A tyrosine on one of the target's strands, just after a pair of leucines, is the landmark of this site. The target is a DUF4377 domain-containing protein from Alistipes indistinctus, possibly a single domain of it, and the binder is an 82-residue minibinder. All structures and binding outcomes here are computer predictions, not measurements.

Target sequence: MNPRKLILIFGAIILFCSCKKDENDKVIFYTVASEKVYRYGAFGEVPYYVVKEKNDNDWKVLRNDIQGFFDYERGYEYRVAVAKIHVKEPMQDASPIEYHLLYIISKTLKDSENLPPIRWENP

Starting binder: NEELEEMLRILKEIQRLLKEAMREIIEGEYGDYEEEEEEGEEEEEEEEIDLSPEMQKLMRAFLIVRRILQELIEELEEELNQ

Folding the sequences together gives this model.
Amino acid sequence: MNPRKLILIFGAIILFCSCKKDENDKVIFYTVASEKVYRYGAFGEVPYYVVKEKNDNDWKVLRNDIQGFFDYERGYEYRVAVAKIHVKEPMQDASPIEYHLLYIISKTLKDSENLPPIRWENP
Amino acid sequence: NEELEEMLRILKEIQRLLKEAMREIIEGEYGDYEEEEEEGEEEEEEEEIDLSPEMQKLMRAFLIVRRILQELIEELEEELNQ
């Protein structure tokens, strides 16, 4: 039996209860690229949104979907507000992070530059 | 048929109003804070807003209601387009 682990767990619970400002959810403002990129998934190629934050020079592939973005159109660069939700008890093998579109700030007809490769070469 | 179309119109209007309300709430909290950024805002990535526990609950409630509304709208559209 590991009484040391019990003490550590109890101490962690006390520290957690003492932390009043444990905020998990956030609002993030993204620029969403005019094209999605394709990566391999379990059932073939999967499109992913490509995003960047205000001062980033580099696009990044968002590996989770942005839920509720039904009106996304290729060829437009978007500025959006997104909810980043932490799911405390995700289903087995599900991501503990969800992204949900809150609202669109702007939608501009523009071809995004310097995107990651649209498709990766499959080794 | 007329009843379903009117219900669909009403649900879509509620959905639009919900989106606008969410935007007004977020911009109300964020806009006031943003106007003070000129005096001390760094060039770090500051594109995230920490939400109060009450705002987190409100945001999660809005997302649940929006999901339900979207599902109802999709079901009604299927019925109208058969």

The binder's first helix rests on that tyrosine, target Tyr103. A short binder strand, residues 47 to 50, pairs with target Val27 and Phe29, while the second helix runs past target Asp25, Ile85 and His100. Below, residues belong to the binder unless assigned to the target. Each mutant is compared with the parent sequence, the best design up to that point.

## Mutant 1

With Arg23Ile, Glu27Leu and Arg60Met, predicted binding is reduced. No reliable complex emerges. In the parent, Arg23 lies against target Tyr103 and Glu27 grazes it, while Arg60 forms a salt bridge with target Asp25. Methionine cannot supply that charge, a plausible cost, although the three substitutions are not separated.

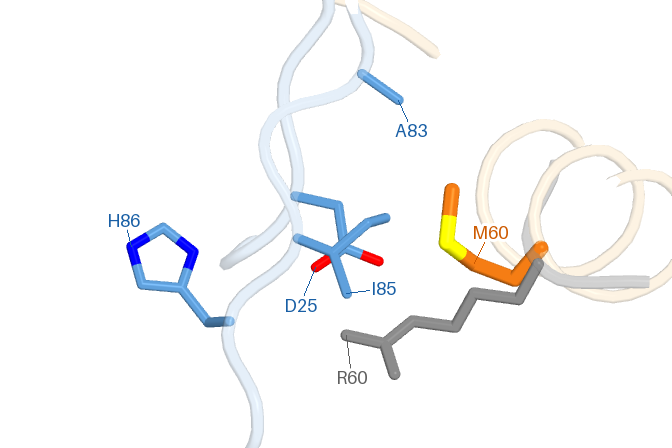
Arg60Met overlaid on the parent's pose near target Asp25, Ile85 and His86, with the old side chain gray, the new one orange and target residues blue. Each close-up shows one of several predicted models, with close polar atoms joined by dashes; the text counts only contacts that most of the models share.

## Mutant 2

Glu45Gly, Gln56Tyr and Leu63Val give a lower predicted affinity. The binder's placement becomes uncertain. Loop residue Glu45 has no lasting contact to lose, but Gln56 hydrogen-bonds to the backbone of target Asp25, and Leu63 sits against target Ile85 and His100. Tyrosine may be too bulky for the first role, or valine too short for the second.

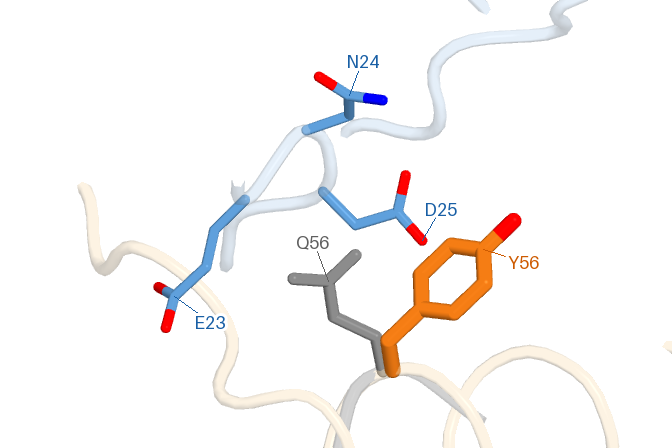
Gln56Tyr overlaid on the parent's pose beside target Glu23, Asn24 and Asp25.

## Mutant 3

The substitutions are Arg23Leu, Glu47Ala and Arg66Pro, and computed binding goes down sharply. The model finds no convincing arrangement. Alanine cannot keep the salt bridge between Glu47 and target Arg79. Proline cannot reproduce the hydrogen bond from Arg66 to the backbone of target Leu101, and probably distorts the second helix too.

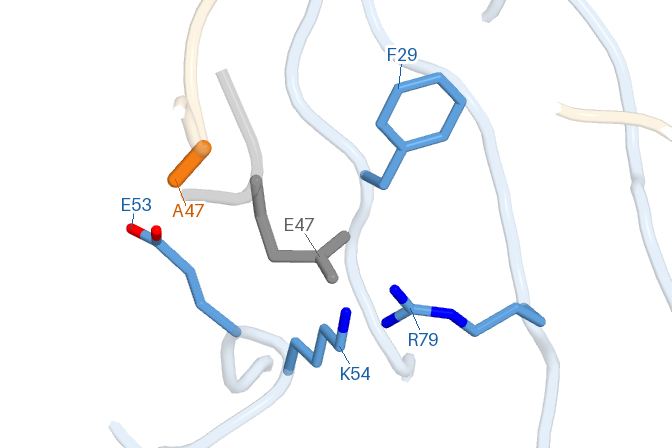
Glu47Ala overlaid on the parent's pose among target Phe29, Glu53, Lys54 and Arg79.

## Mutant 4

Combining Arg23Ile, Arg66Tyr and Arg67Asn greatly decreases predicted affinity. Without a dependable pose, only the old contacts offer clues: Arg23 meets target Tyr103, Arg66 reaches target Leu101, and Arg67 brushes target Gln67 and His100. Removing three positive charges from a very acidic binder might also destabilize its helices.

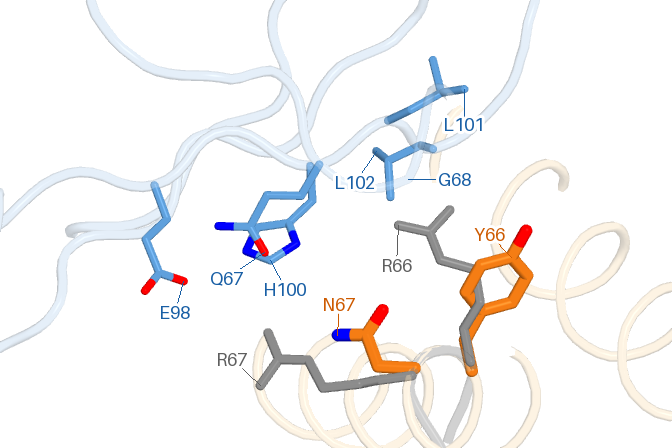
Arg66Tyr and Arg67Asn overlaid on the parent's pose near target Gln67, His100 and Leu101.

## Mutant 5

For Glu48Gly, Ile49Leu and Leu63Met, predicted binding is strongly reduced. No docking arrangement can be trusted. In the parent, Glu48 rests on target Lys26 and Ile28, and Ile49 pairs backbones with target Val27. Glycine is flexible and leucine favors strands less than isoleucine, so the pairing may loosen. Any effect of Met63 is hidden.

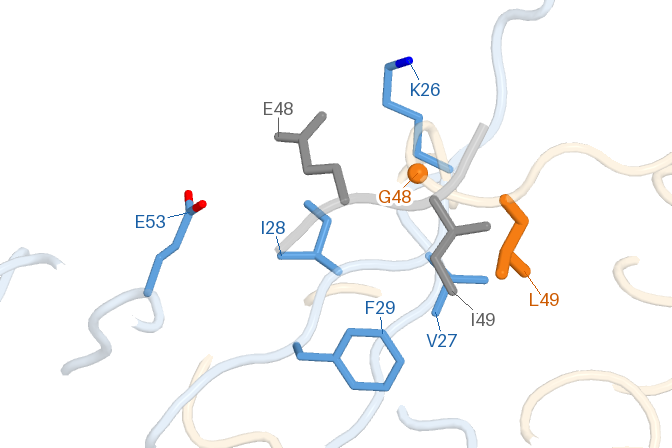
Glu48Gly and Ile49Leu overlaid on the parent's pose along target Lys26 to Phe29.

## Mutant 6

With Lys19Gln, Arg23Gln and Leu63Ile, predicted binding is improved. Lys19 has no stable contact, whereas Gln19 lies against target Leu102 and Tyr103 and hydrogen-bonds to the leucine's backbone. Gln23 keeps the contact with target Tyr103, and Ile63 keeps those with target Ile85 and His100. The pose shifts, and Glu47 leaves target Glu53. The added contact is a possible explanation, but credit belongs to the set, and all three enter the parent sequence.

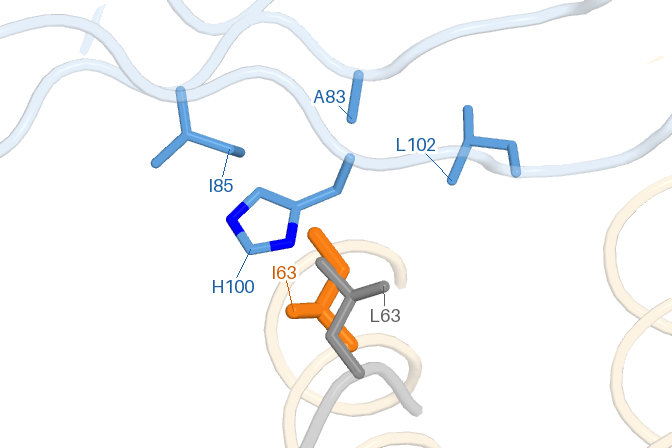
Leu63Ile beside target Ala83, Ile85, His100 and Leu102.

## Mutant 7

Gln15Met, Glu47Gln and Met59Arg make predicted affinity much lower. The complex is no longer well defined. Gln15 only skims target Phe70, so the others are likelier causes. Gln47 lacks the charge to pair with target Arg79, and Arg59 puts a charge where methionine meets the nonpolar target Ala83 and Leu102.

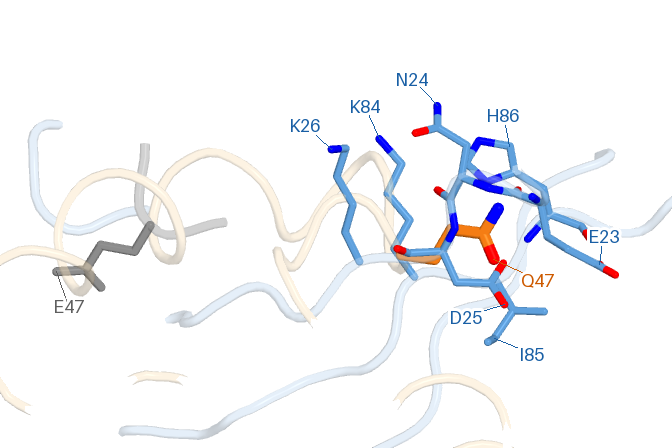
Glu47Gln overlaid on the parent's pose, with target Glu23 to Lys26 and Lys84 to His86 drawn.

## Mutant 8

Computed binding goes down steeply with Tyr33Ile, Glu35Ser and Arg60Trp. Ile33 still touches target Phe29, and Ser35 gives up only a marginal contact with target Lys54. Trp60 stays on target Ile85 but loses the arginine's salt bridges to target Glu23 and Asp25 and its hydrogen bond to the backbone of target His86. New contacts from Glu48 and Leu51 do not compensate, suggesting that this acidic loop prefers a positive partner.

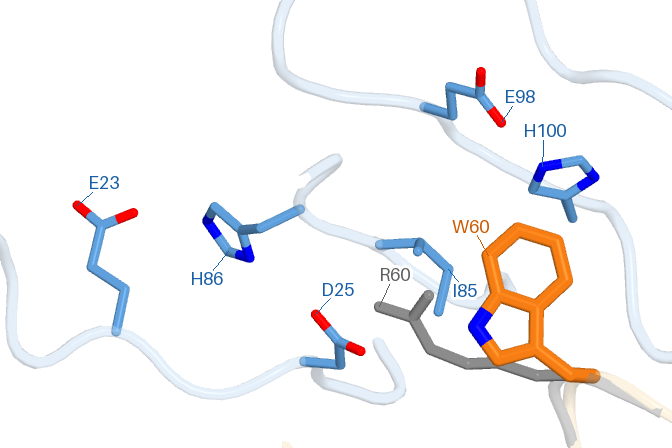
Arg60Trp near target Glu23, Asp25, Ile85 and His86.

## Mutant 9

Glu45Leu, Glu47Met and Ile49Lys bring a large decrease in predicted affinity. The binder finds no settled position. Glu45 has no regular partner, but the other two residues belong to the paired strand. Met47 cannot form a salt bridge with target Arg79, and Lys49 replaces a branched hydrophobic group against target Phe29 with a flexible, charged one.

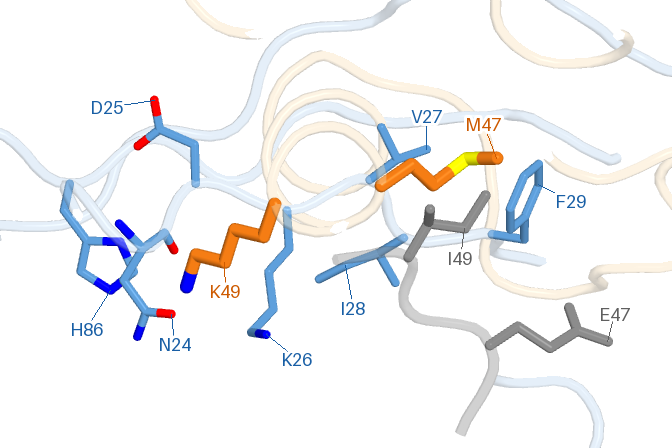
Glu47Met and Ile49Lys overlaid on the parent's pose near target Asn24 to Phe29.

## Mutant 10

After Gln23Thr, Glu44Gln and Arg66Tyr, predicted binding is greatly reduced. The pose is unreliable. Threonine is shorter and less suited to a helix than the glutamine touching target Tyr103, while Glu44 has no consistent contact. Both mutants carrying Tyr66 fare badly, which hints at a poor fit near target Leu101, though neither isolates it.

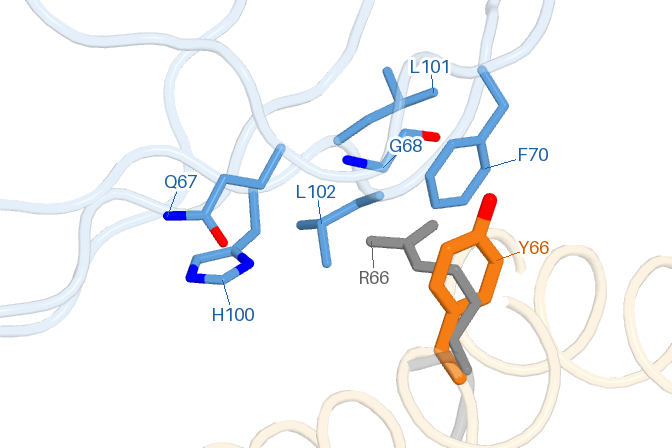
Arg66Tyr overlaid on the parent's pose near target Phe70, His100 and Leu101.

## Mutant 11

Gln19Val is made alone, and predicted affinity increases. Valine retains the contact with target Tyr103 while giving up both packing and hydrogen bonding to target Leu102, so that bond is dispensable. A compact nonpolar group probably suits the aromatic ring better than an amide does. Elsewhere, Glu46 moves away from the like-charged target Glu53, while Glu47 trades packing on target Phe29 for target Glu53. Val19 is carried forward.

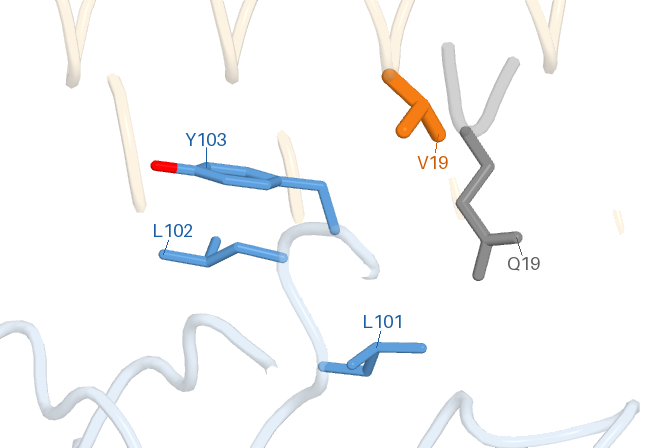
Gln19Val beside target Leu101, Leu102 and Tyr103.

## Mutant 12

With Met22Ile alone, computed binding goes down. Both side chains make only glancing contact with target Leu102 and Tyr103, so the contacts do not explain the result. The branched isoleucine may fit the first helix less comfortably.

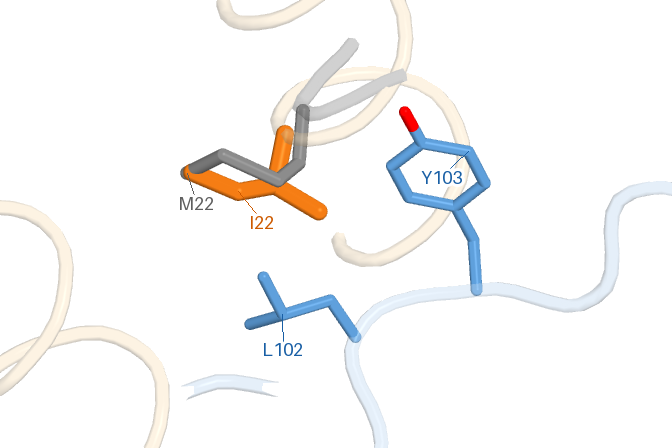
Met22Ile near target Leu102 and Tyr103.

## Mutant 13

Predicted affinity is far lower for the single substitution Leu51Tyr. Leucine, just past the binder's strand, rests against target Lys26 and Val27, whereas tyrosine keeps only the valine. Tyr30 gains contact with target Phe29, but Glu47 loses its backbone hydrogen bond to that residue. The larger ring appears to disturb the strand pairing.

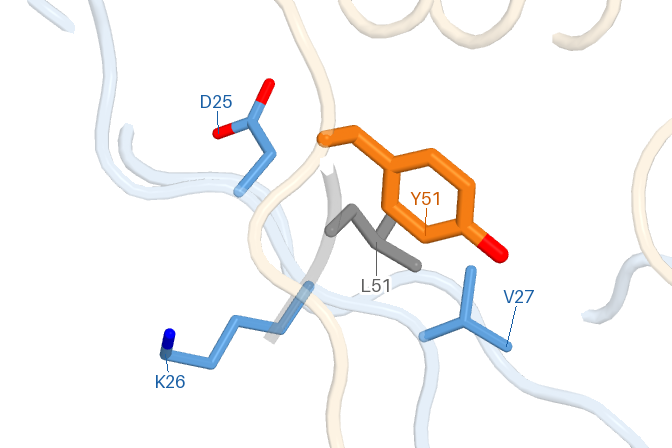
Leu51Tyr beside target Asp25, Lys26 and Val27.

## Mutant 14

Glu46Arg, Glu47Pro and Gln56Leu together reduce predicted binding severely. Position 46 makes no lasting contact in either form. Pro47 still touches target Glu53 but, lacking an amide hydrogen, loses the backbone bond to target Phe29. Leu56 remains against target Asp25 without glutamine's hydrogen bonds to the backbone of target Asn24 and Asp25. Either loss could matter.

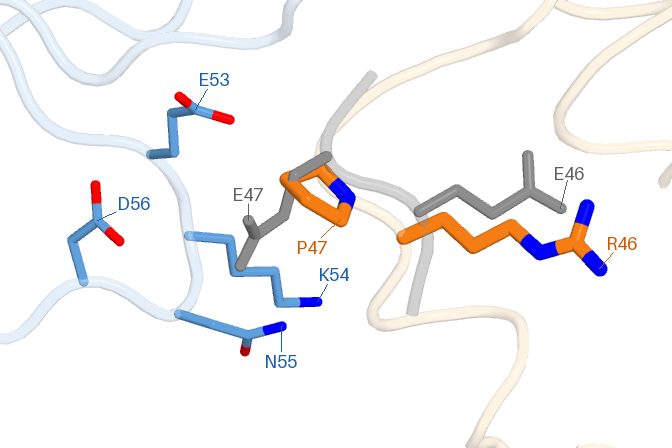
Glu47Pro and Glu46Arg near target Glu53, Lys54, Asn55 and Asp56.

## Mutant 15

With Ile26Thr, Glu48Lys and Pro53His, predicted affinity decreases substantially. Thr26 adds a hydrogen bond to target Tyr103, and His53 brushes target Lys20. Lys48 escapes the like-charged target Glu53, but loses target Ile28 and sits against the positive target Lys26. The pose shifts, bringing Ala61 onto target Phe16 and breaking the bond from Gln56 to target Asp25. Repulsion between the lysines may contribute.

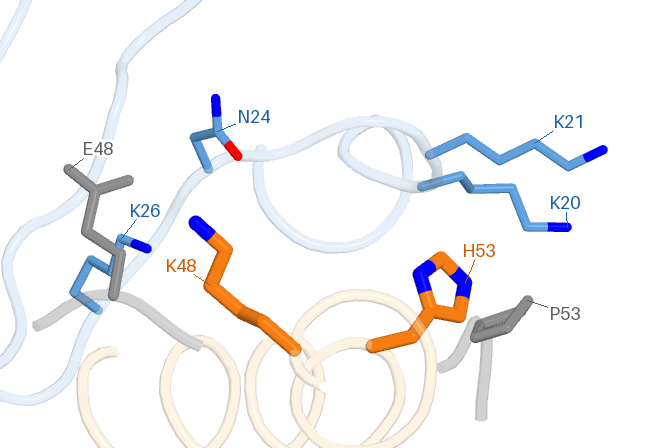
Glu48Lys and Pro53His near target Lys20, Asn24 and Lys26, with the parent binder overlaid on the new pose.

## Mutant 16

Glu42Asp, Met59Val and Arg67Lys are introduced, and computed binding goes up. Positions 42 and 67 have no persistent contact before or after. Met59 lies against target Asp25, Ala83 and Leu102, whereas Val59 only grazes the last two. Meanwhile Glu48 gains a salt bridge with target Lys26, and Leu51 gains packing and a backbone hydrogen bond with target Asp25. The smaller valine may let the strand settle closer, though it is not tested alone, and the same gains appear in mutant 8. All three join the parent sequence.

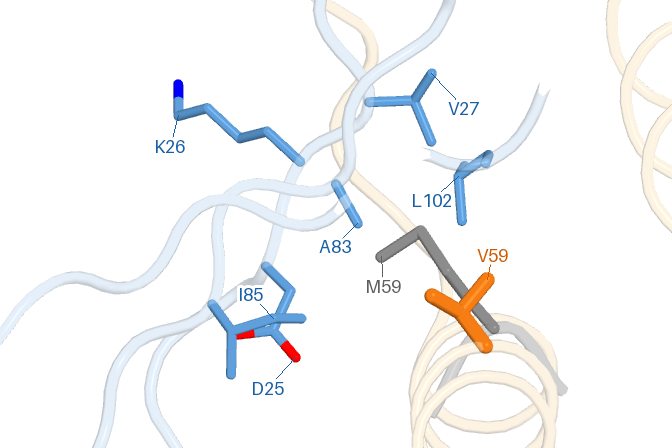
Met59Val near target Asp25, Val27, Ala83 and Leu102.

## Mutant 17

Leu18Phe, Glu36Gln and Arg66Gln leave predicted binding essentially unchanged. Position 18 stays clear of the target, and Gln36 just reaches target Lys54. Gln66 loses the hydrogen bond to target Leu101, and Ala61 leaves target Ile14. That bond therefore seems nonessential here, and its loss alone is unlikely to explain the earlier proline and tyrosine mutants. The parent sequence is retained.

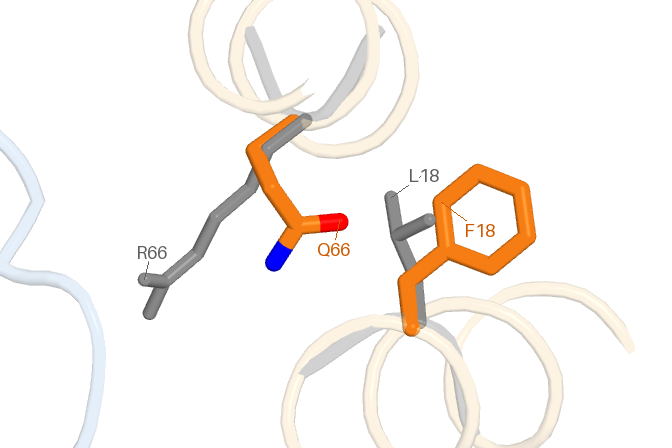
Arg66Gln and Leu18Phe, with the parent binder overlaid on the new pose and no target residue close enough to draw.

## Mutant 18

For Glu34Trp, Leu58Gln and Phe62Met, predicted affinity is lower. Glu34 scarcely meets target Lys54, while Trp34 spreads across target Phe29, Lys54, Arg79 and Ile105. Met62 loses phenylalanine's contact with target Leu102, although Ile63 and Arg66 now reach it, and Glu48 loses its salt bridge. Position 58 stays off the target, but a polar residue there might weaken the binder's own packing. More contact in one place need not improve the whole.

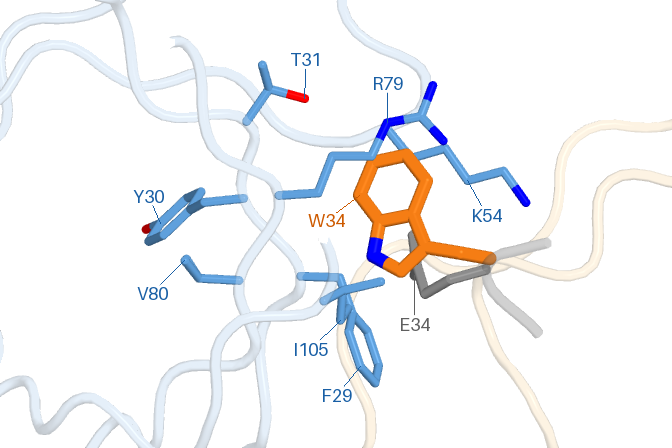
Glu34Trp among target Phe29, Lys54, Arg79 and Ile105.

## The resulting design

Mutant 16 is the best overall, with a confidently modelled interface and much higher predicted affinity than the start. It carries Lys19Val, Arg23Gln, Glu42Asp, Met59Val, Leu63Ile and Arg67Lys.

Final binder: NEELEEMLRILKEIQRLLVEAMQEIIEGEYGDYEEEEEEGEDEEEEEEIDLSPEMQKLVRAFIIVRKILQELIEELEEELNQ

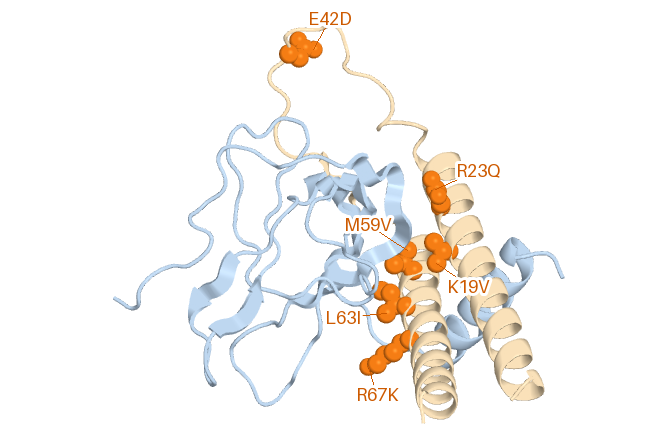
The final complex, with the target pale blue, the binder pale orange and side chains differing from the start shown as orange spheres.

## What the target wants

The predictions favor an intact strand that pairs Glu47, Ile49 and the following Leu51 with the backbone of target Phe29, Val27 and Asp25. Acidic side chains suit position 47, facing target Arg79, and positions 48 and 50, facing target Lys26. Positions 49 and 51 are best served by aliphatic groups.

Around target Tyr103, they favor Val19, Gln23 and Ile26, with Met22 beside target Leu102. On the second helix, they favor polar Gln56 and positive Arg60 at the acidic loop around target Asp25, a small nonpolar residue at 59, Phe62 on target Leu102, and Ile63 against target Ile85 and His100. Ala61, Val65 and Gln70 add contacts with target Ile14, Phe10 and Phe70, respectively. Position 66 appears to accept arginine or glutamine.

Single substitutions argue directly against tyrosine at 51 and isoleucine at 22. More tentatively, since the evidence comes from combined changes, the predictions disfavor glycine, proline or lysine in the strand, loss of charge at 47 or 60, and proline or tyrosine at 66.